# Side-chain choices for a minibinder against an actinomycete protein

The target is a peptidoglycan binding-like domain-containing protein from Actinomycetes. Its site combines a helical surface bearing aromatic side chains with loops that carry several charged residues.

Target sequence: MSSLGKRTRAAACAVGLLTAATLALSTSPASANGTYSGLAYVYGAGTYVDDWANEGDLSTGVNTSSNATCLWQKVLWAEGAIEQDGTPFDAADIDGVFGENTKTATKWYQAKYGLTSDGVVGKDTFGQAGVWGLRDYTGDGAVETYHGDRYDINVTRDSEGRYNFYDGDGNARLAGYNYRTCS

Starting minibinder, 71 residues: MKKLDEEFRKSLSERQLAFFEQAIWRGYDPEYAYKAATNMFPMNSDGDFKEMRKEVILEFHKEEDEFRKRR

Predicted complex (target, then binder):
Amino acid sequence: MSSLGKRTRAAACAVGLLTAATLALSTSPASANGTYSGLAYVYGAGTYVDDWANEGDLSTGVNTSSNATCLWQKVLWAEGAIEQDGTPFDAADIDGVFGENTKTATKWYQAKYGLTSDGVVGKDTFGQAGVWGLRDYTGDGAVETYHGDRYDINVTRDSEGRYNFYDGDGNARLAGYNYRTCS
Amino acid sequence: MKKLDEEFRKSLSERQLAFFEQAIWRGYDPEYAYKAATNMFPMNSDGDFKEMRKEVILEFHKEEDEFRKRR
């Protein structure tokens, strides 16, 4: 329940009441696909299959050091994305820092799945991953799995719709855009 | 066969095409991939996109999971 109540029309998904700077401190001048929803976490509600359709951006220049980046790196690991040295993305690469290795693996993922291969995780890239990977195998109507090409990841939504995941060290984290605790 | 794939690609919107290409990459039959893409991302009578059809995607997930079991 958001006490920030009134949405503003400024940038449809912007956090309107945090206008100071568009982000609290921030001003992260989000790209057009930044925190487009106005939410500081990877979120979902209702039927989960489109949960990631409005997420991003993550790149070497946007939300670069974040738990949301860490979640995306888990996705790259689960998909077996190929990093700079020609090997699959591995647990040591899941550090929440969107660097050149993450960019290379992201471009690999994008090319594999028919997306523009620019290394920027916008709503098309995040949304494609969600549509193809998110699952409810327990049958209770709630997502609990990202079913990657090589591995599964446990992902869930909390009562507010924020995505939870386990980082590379096995610690439970929320997929926030504004901070990094996953490593 | 190739010619049919090119015709499918030309007729798909950007969203439909991204799904189609991913399905081709995964080894789905082009006719199946085309039907799935157009069912998930239907256009209205004016050619504008309607919202994603979540029930179609849920059915696709069942088929995709079975498809993966056969490898």

Every structure described here, like every gain, loss or lack of effect, is estimated by computation and has not been measured. Each mutant is compared with the parent sequence, meaning the best design up to that point.

## 1. R71W

The binder's last residue, R71, sits in a loop and forms a salt bridge with target D149. What happens with R71W?

The mutant is predicted to bind worse, and the model cannot place it reliably. Tryptophan has no charge to offer D149, which may explain the loss.

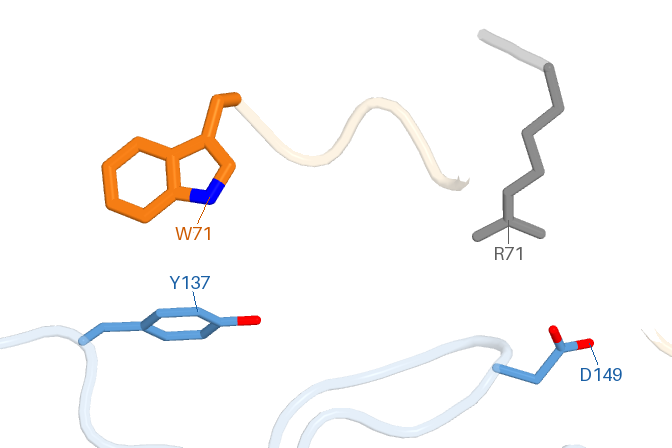
R71W laid onto the parent's pose near target Y137 and D149, with the old side chain gray, the new one orange and target residues blue. Throughout, dashed lines are the polar contacts of just the one model drawn; only those that persist from model to model count as bonds in the text.

## 2. K54M

On binder helix 4, K54 lies against target T47, V49 and D50 and pairs with the charge of D50. How does K54M fare?

It is less likely to bind, by the model, and its placement is uncertain. Methionine keeps much of lysine's length, so the missing charge is the likely cause.

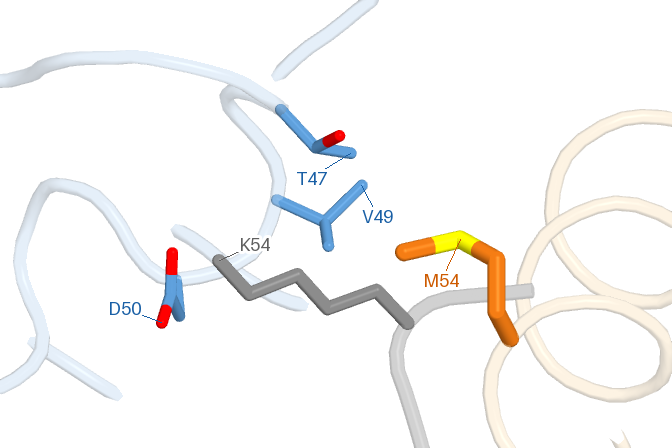
K54M laid onto the parent's pose, with target T47, V49 and D50.

## 3. A23Y

A23, on binder helix 2, touches target W132. What does a second aromatic ring, supplied by A23Y, do here?

The replacement is predicted to be deleterious, and no dependable complex emerges. Tyrosine may simply be too large for the space between the helix and W132.

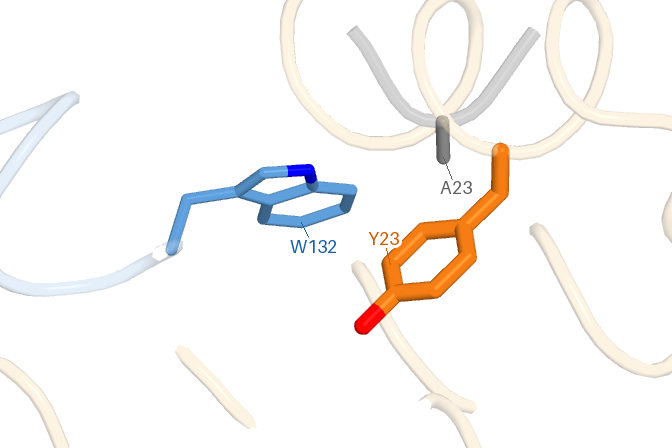
A23Y beside target W132.

## 4. A23I

How does A23I compare, with a branched hydrocarbon replacing the methyl group that meets target W132?

This mutant is also predicted to bind worse, with no clear docking arrangement. Branching close to the backbone probably crowds the contact.

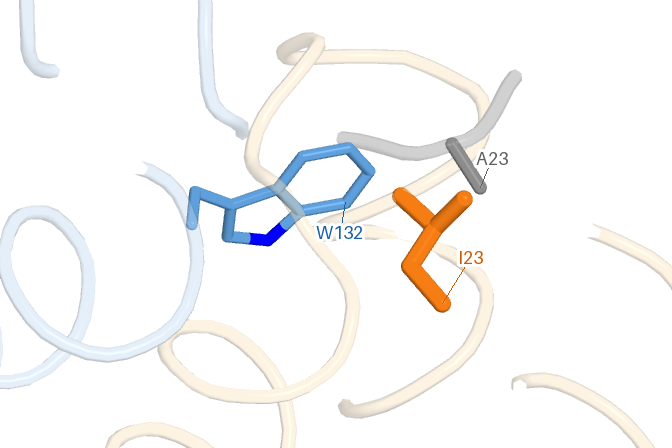
A23I overlaid on the parent's pose at target W132.

## 5. A23K

Lysine is flexible, and its charge can attract an aromatic ring. What does A23K make of the alanine's contact with target W132?

The model rates binding as less likely and leaves the orientation unresolved. Three different chemistries share an outcome, suggesting that size is the problem.

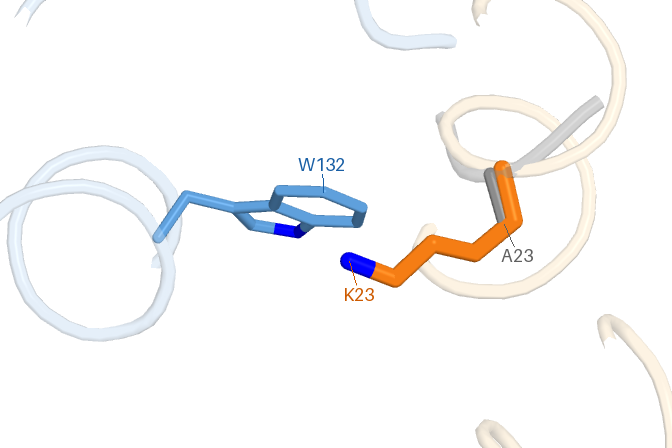
A23K overlaid on the parent's pose at target W132.

## 6. E64Q

E64, on binder helix 4, also rests against target W132. What follows when E64Q keeps the shape and removes the charge?

The predicted effect is deleterious, and the geometry becomes uncertain. Negative charge may be useful here because target R135 lies nearby.

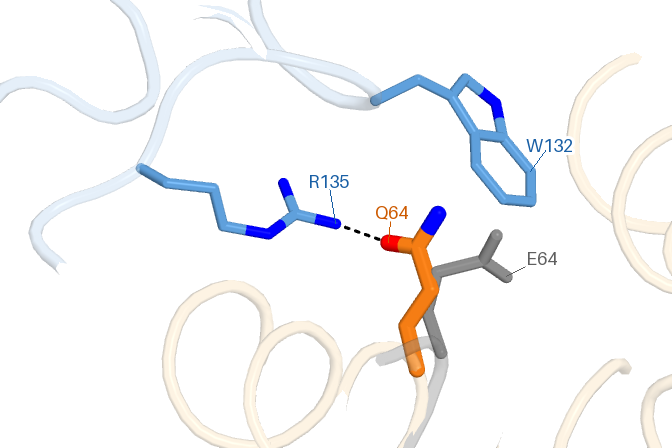
E64Q with target W132 and R135.

## 7. R26D

R26, on binder helix 2, makes a salt bridge with target E79 and leans on target W132. How does the charge reversal R26D turn out?

Binding is predicted to be worse, and there is no trustworthy structure to inspect. Aspartate could repel E79 and is probably too short to cover W132.

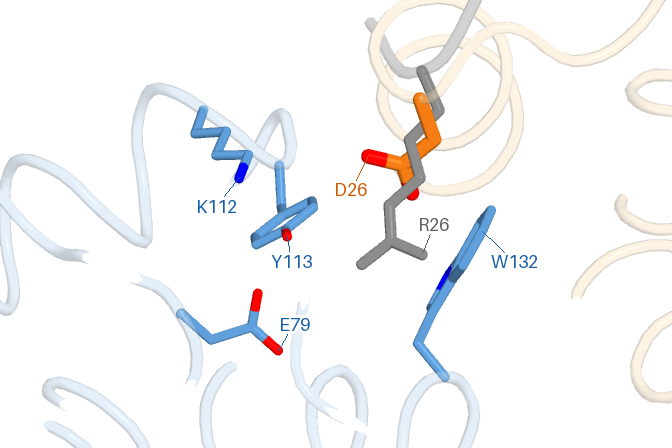
R26D placed on the parent's pose among target E79, K112, Y113 and W132.

## 8. F60D

F60 extends from binder helix 4 to meet target W132. What is the effect of F60D, which substitutes a small acid?

The mutant is far less likely to bind, by the model, which finds no convincing fit. The replacement probably both removes an aromatic contact and pushes a charge into nonpolar surroundings.

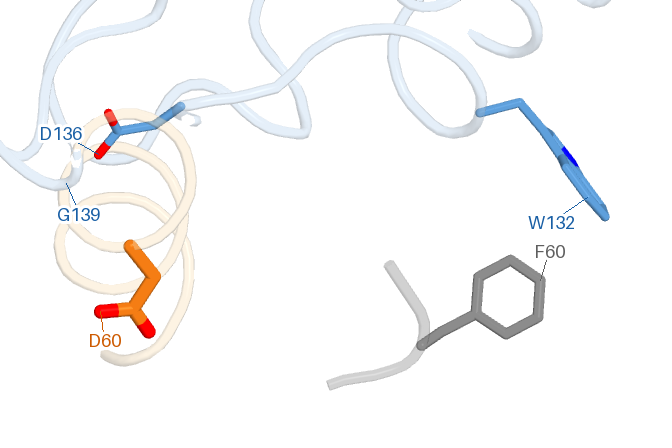
F60D placed on the parent's pose, with target W132, D136 and G139.

## 9. F60E

Does the longer acid in F60E behave differently where phenylalanine contacts target W132?

It too is predicted to bind far worse and cannot be positioned with confidence. One extra methylene apparently cannot stand in for a ring. The starting design remains the parent sequence.

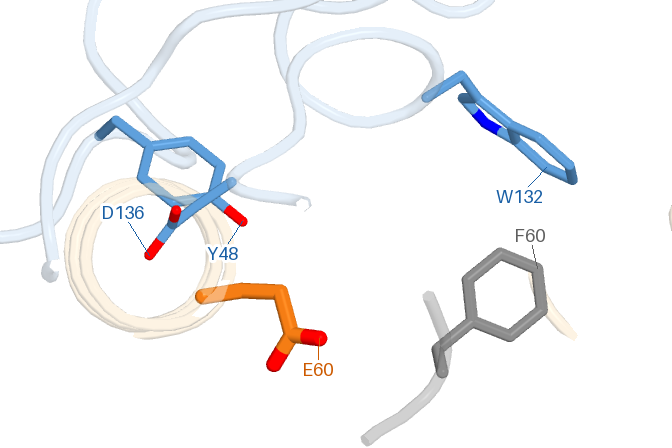
F60E placed on the parent's pose, with target Y48, W132 and D136.

## 10. E64D

Back at binder E64, which lies against target W132, what happens when E64D keeps the charge and shortens the side chain?

This mutant is predicted to bind far better and becomes the parent sequence. D64 trades the W132 contact for a salt bridge with target R135. Binder W25 gains contact with target W108, and binder R26 with target D149. Meanwhile, binder D65 stops packing against R135, and binder R68 loses a hydrogen bond to target H147. Taken with E64Q, this suggests that charge matters and that the shorter acid positions it better.

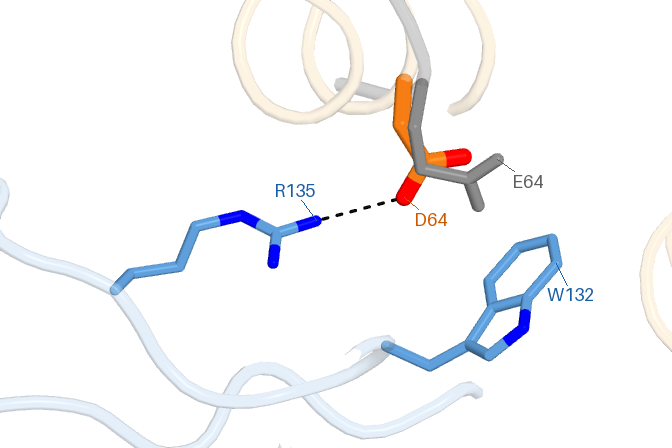
E64D with target W132 and R135.

## 11. F49I

In the new parent sequence, binder loop residue F49 touches target A53, G127 and V131. How does F49I affect the design?

The replacement is predicted to be neutral and is not carried forward. I49 makes no consistent contact with the target, so the ring's contacts probably contribute little.

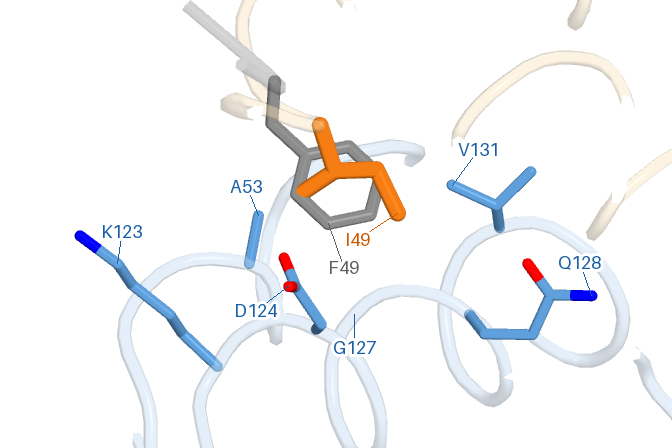
F49I near target A53, G127, V131 and their neighbors.

## 12. K54I

Binder K54 still meets target T47 and V49 and forms its salt bridge with D50. What does the branched, nonpolar side chain of K54I do?

By the model, it makes binding far less likely. I54 keeps T47 and V49 but loses D50, and binder W25 parts from target W108. As with methionine, nonpolar contact seems unable to make up for the charge pair.

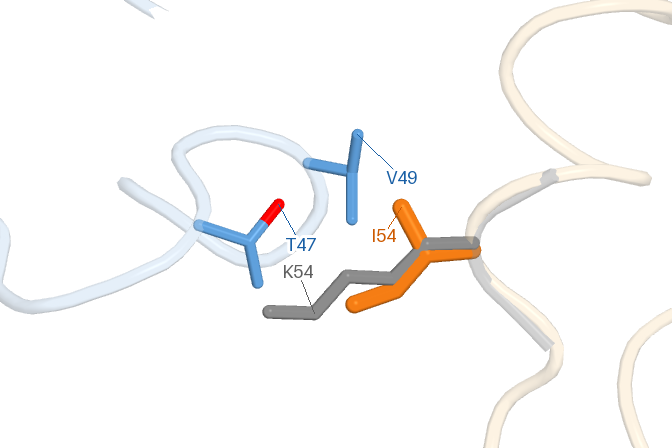
K54I with target T47 and V49, the parent laid onto the mutant's pose.

## 13. A23Q

With D64 in place, how does the polar replacement A23Q fare where the binder's alanine meets target W132?

It is predicted to be strongly deleterious, with no reliable binding mode. Glutamine, like the other three replacements here, probably needs more room than the position offers.

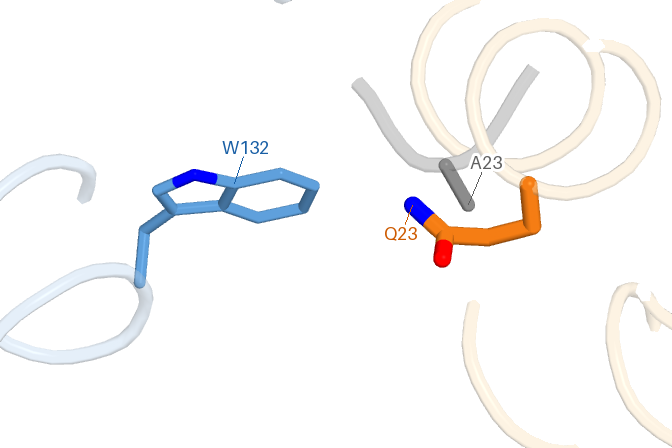
A23Q beside target W132.

## 14. R26H

Binder R26 now forms salt bridges with target E79 and D149 while lying against W132 and D149. What comes of R26H?

The mutant is predicted to bind worse. H26 still touches W132 and D149 but makes neither salt bridge, and W132 loses its hydrogen bond with binder Q22 and its contact with binder Y28. Short and mostly neutral, histidine likely lacks the necessary reach and charge.

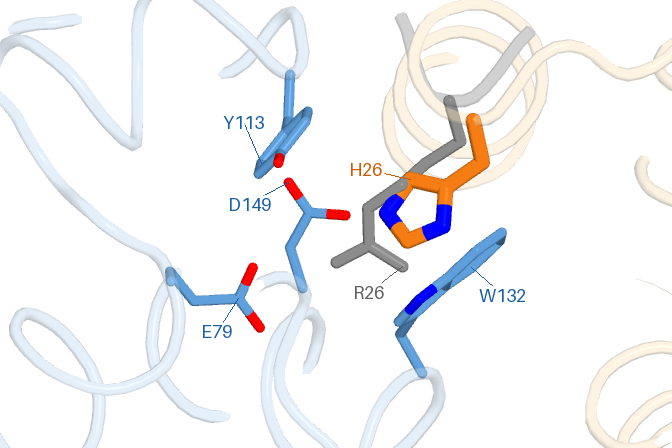
R26H among target E79, Y113, W132 and D149.

## 15. Q22V

Q22, on binder helix 2, contacts target Y113 and W132 and hydrogen-bonds to Q128 and W132. How does Q22V compare?

The model finds it less likely to bind. V22 retains the packing but neither hydrogen bond, while binder W25 and R26 stop packing against target W108 and D149, respectively. The missing amide is a plausible cause.

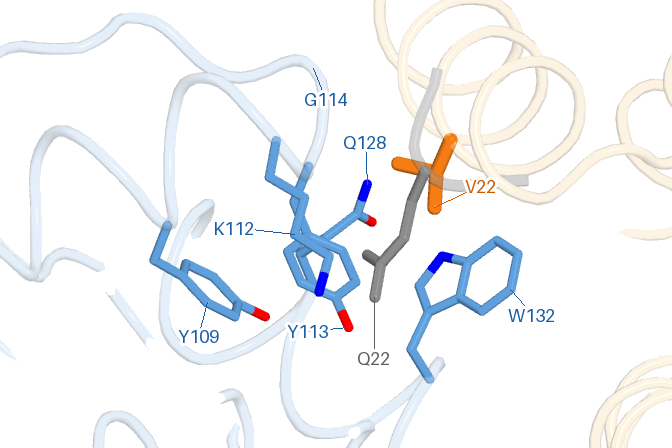
Q22V with target Y113, Q128, W132 and surrounding residues.

## 16. A18L

A18, also on binder helix 2, touches target L115 and makes a backbone hydrogen bond to target Q128. What does the added bulk of A18L bring?

The replacement is predicted to be beneficial and joins E64D in the parent sequence. L18 itself has no persistent target contact, but the binder shifts. Its R15 gains a salt bridge with target D50, and its W25 a hydrogen bond to the backbone of target K112. Binder Q22 leaves target Y113 and exchanges its hydrogen bond to Q128 for packing, while binder E21 leaves target G114. The benefit may come from this repositioning, though the contacts do not show why leucine causes it.

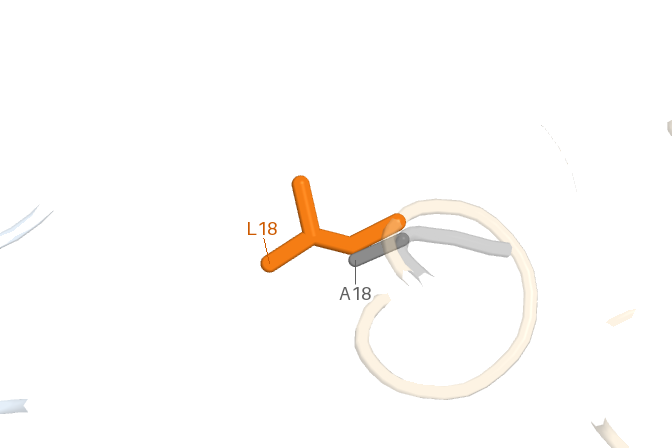
A18L with the parent laid onto the mutant's pose and no target residue close enough to draw.

## 17. Q22L

After the shift, binder Q22 rests against target Q128 and W132 and hydrogen-bonds only to W132. What happens with the similarly sized Q22L?

Binding is predicted to be far worse, and the complex is poorly defined. Leucine, like valine, has no side-chain hydrogen-bonding group, which again points to the amide.

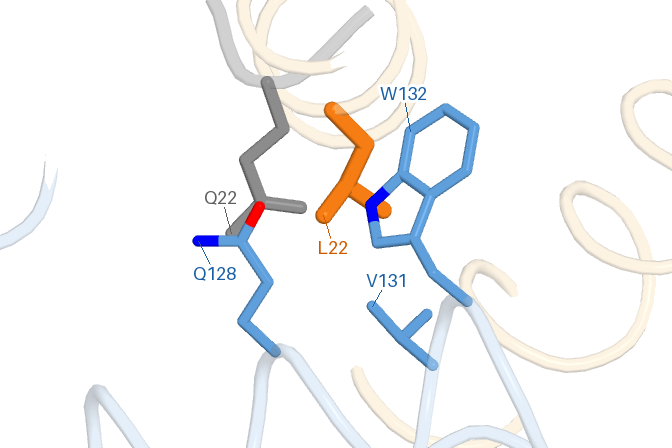
Q22L laid onto the parent's pose, with target Q128, V131 and W132.

## 18. R26Y

Binder R26 now lies against target Y113 and W132 and hydrogen-bonds to Q128. How does R26Y fare among these aromatic neighbors?

It is predicted to be strongly deleterious. Y26 keeps both aromatic contacts but loses the bond to Q128, which binder Q22 picks up. Also gone are the salt bridge from binder R15 to target D50, the hydrogen bond from binder W25 to target K112, and the contact of binder M52 with target T47. A rigid ring may disturb an arrangement that flexible arginine supports.

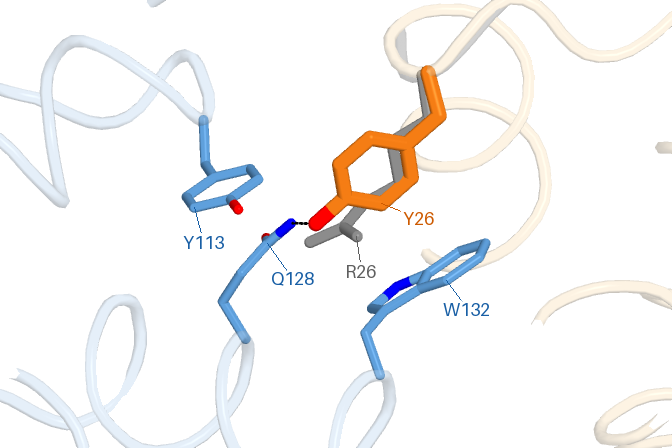
R26Y with target Y113, Q128 and W132, the parent laid onto the mutant's pose.

## What the predictions favor

The best design carries E64D and A18L. It is predicted to bind far better than the start, and its interface is modelled with confidence.

Final sequence: MKKLDEEFRKSLSERQLLFFEQAIWRGYDPEYAYKAATNMFPMNSDGDFKEMRKEVILEFHKEDDEFRKRR

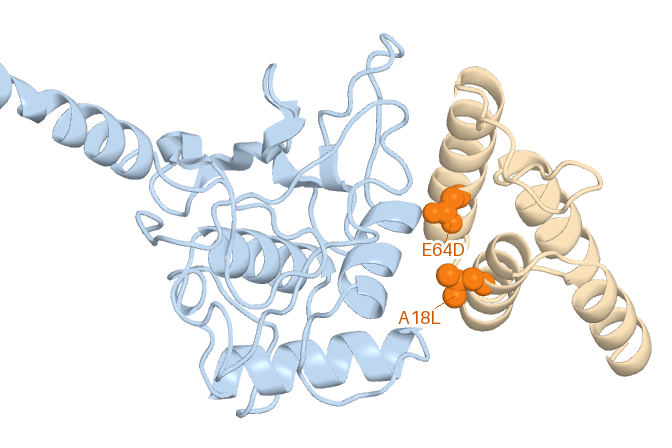
The final complex, with the target pale blue, the binder pale orange and the side chains changed by A18L and E64D as orange spheres.

The predictions favor a binder that surrounds target W132, here with F19, Q22, A23, R26, Y28, F60 and D64. Among the side chains compared, they prefer a small alanine at 23, an aromatic ring at 60, a hydrogen-bonding amide at 22 and a long, flexible arginine at 26.

Around that center, they favor well-placed polar groups. A short acid at binder position 64 joins D65 in pairing with target R135. Lysine is preferred at 54, where it pairs with target D50 before the shift and bonds to the backbone of target G139 afterward. Arginine is preferred to tryptophan at 71, leucine at 18 appears to help indirectly, and position 49 tolerates isoleucine.

The replacements to avoid, by the model, are those that enlarge binder position 23, put an acid at 60, neutralize 64, take arginine from 26, or make 22 or 54 nonpolar.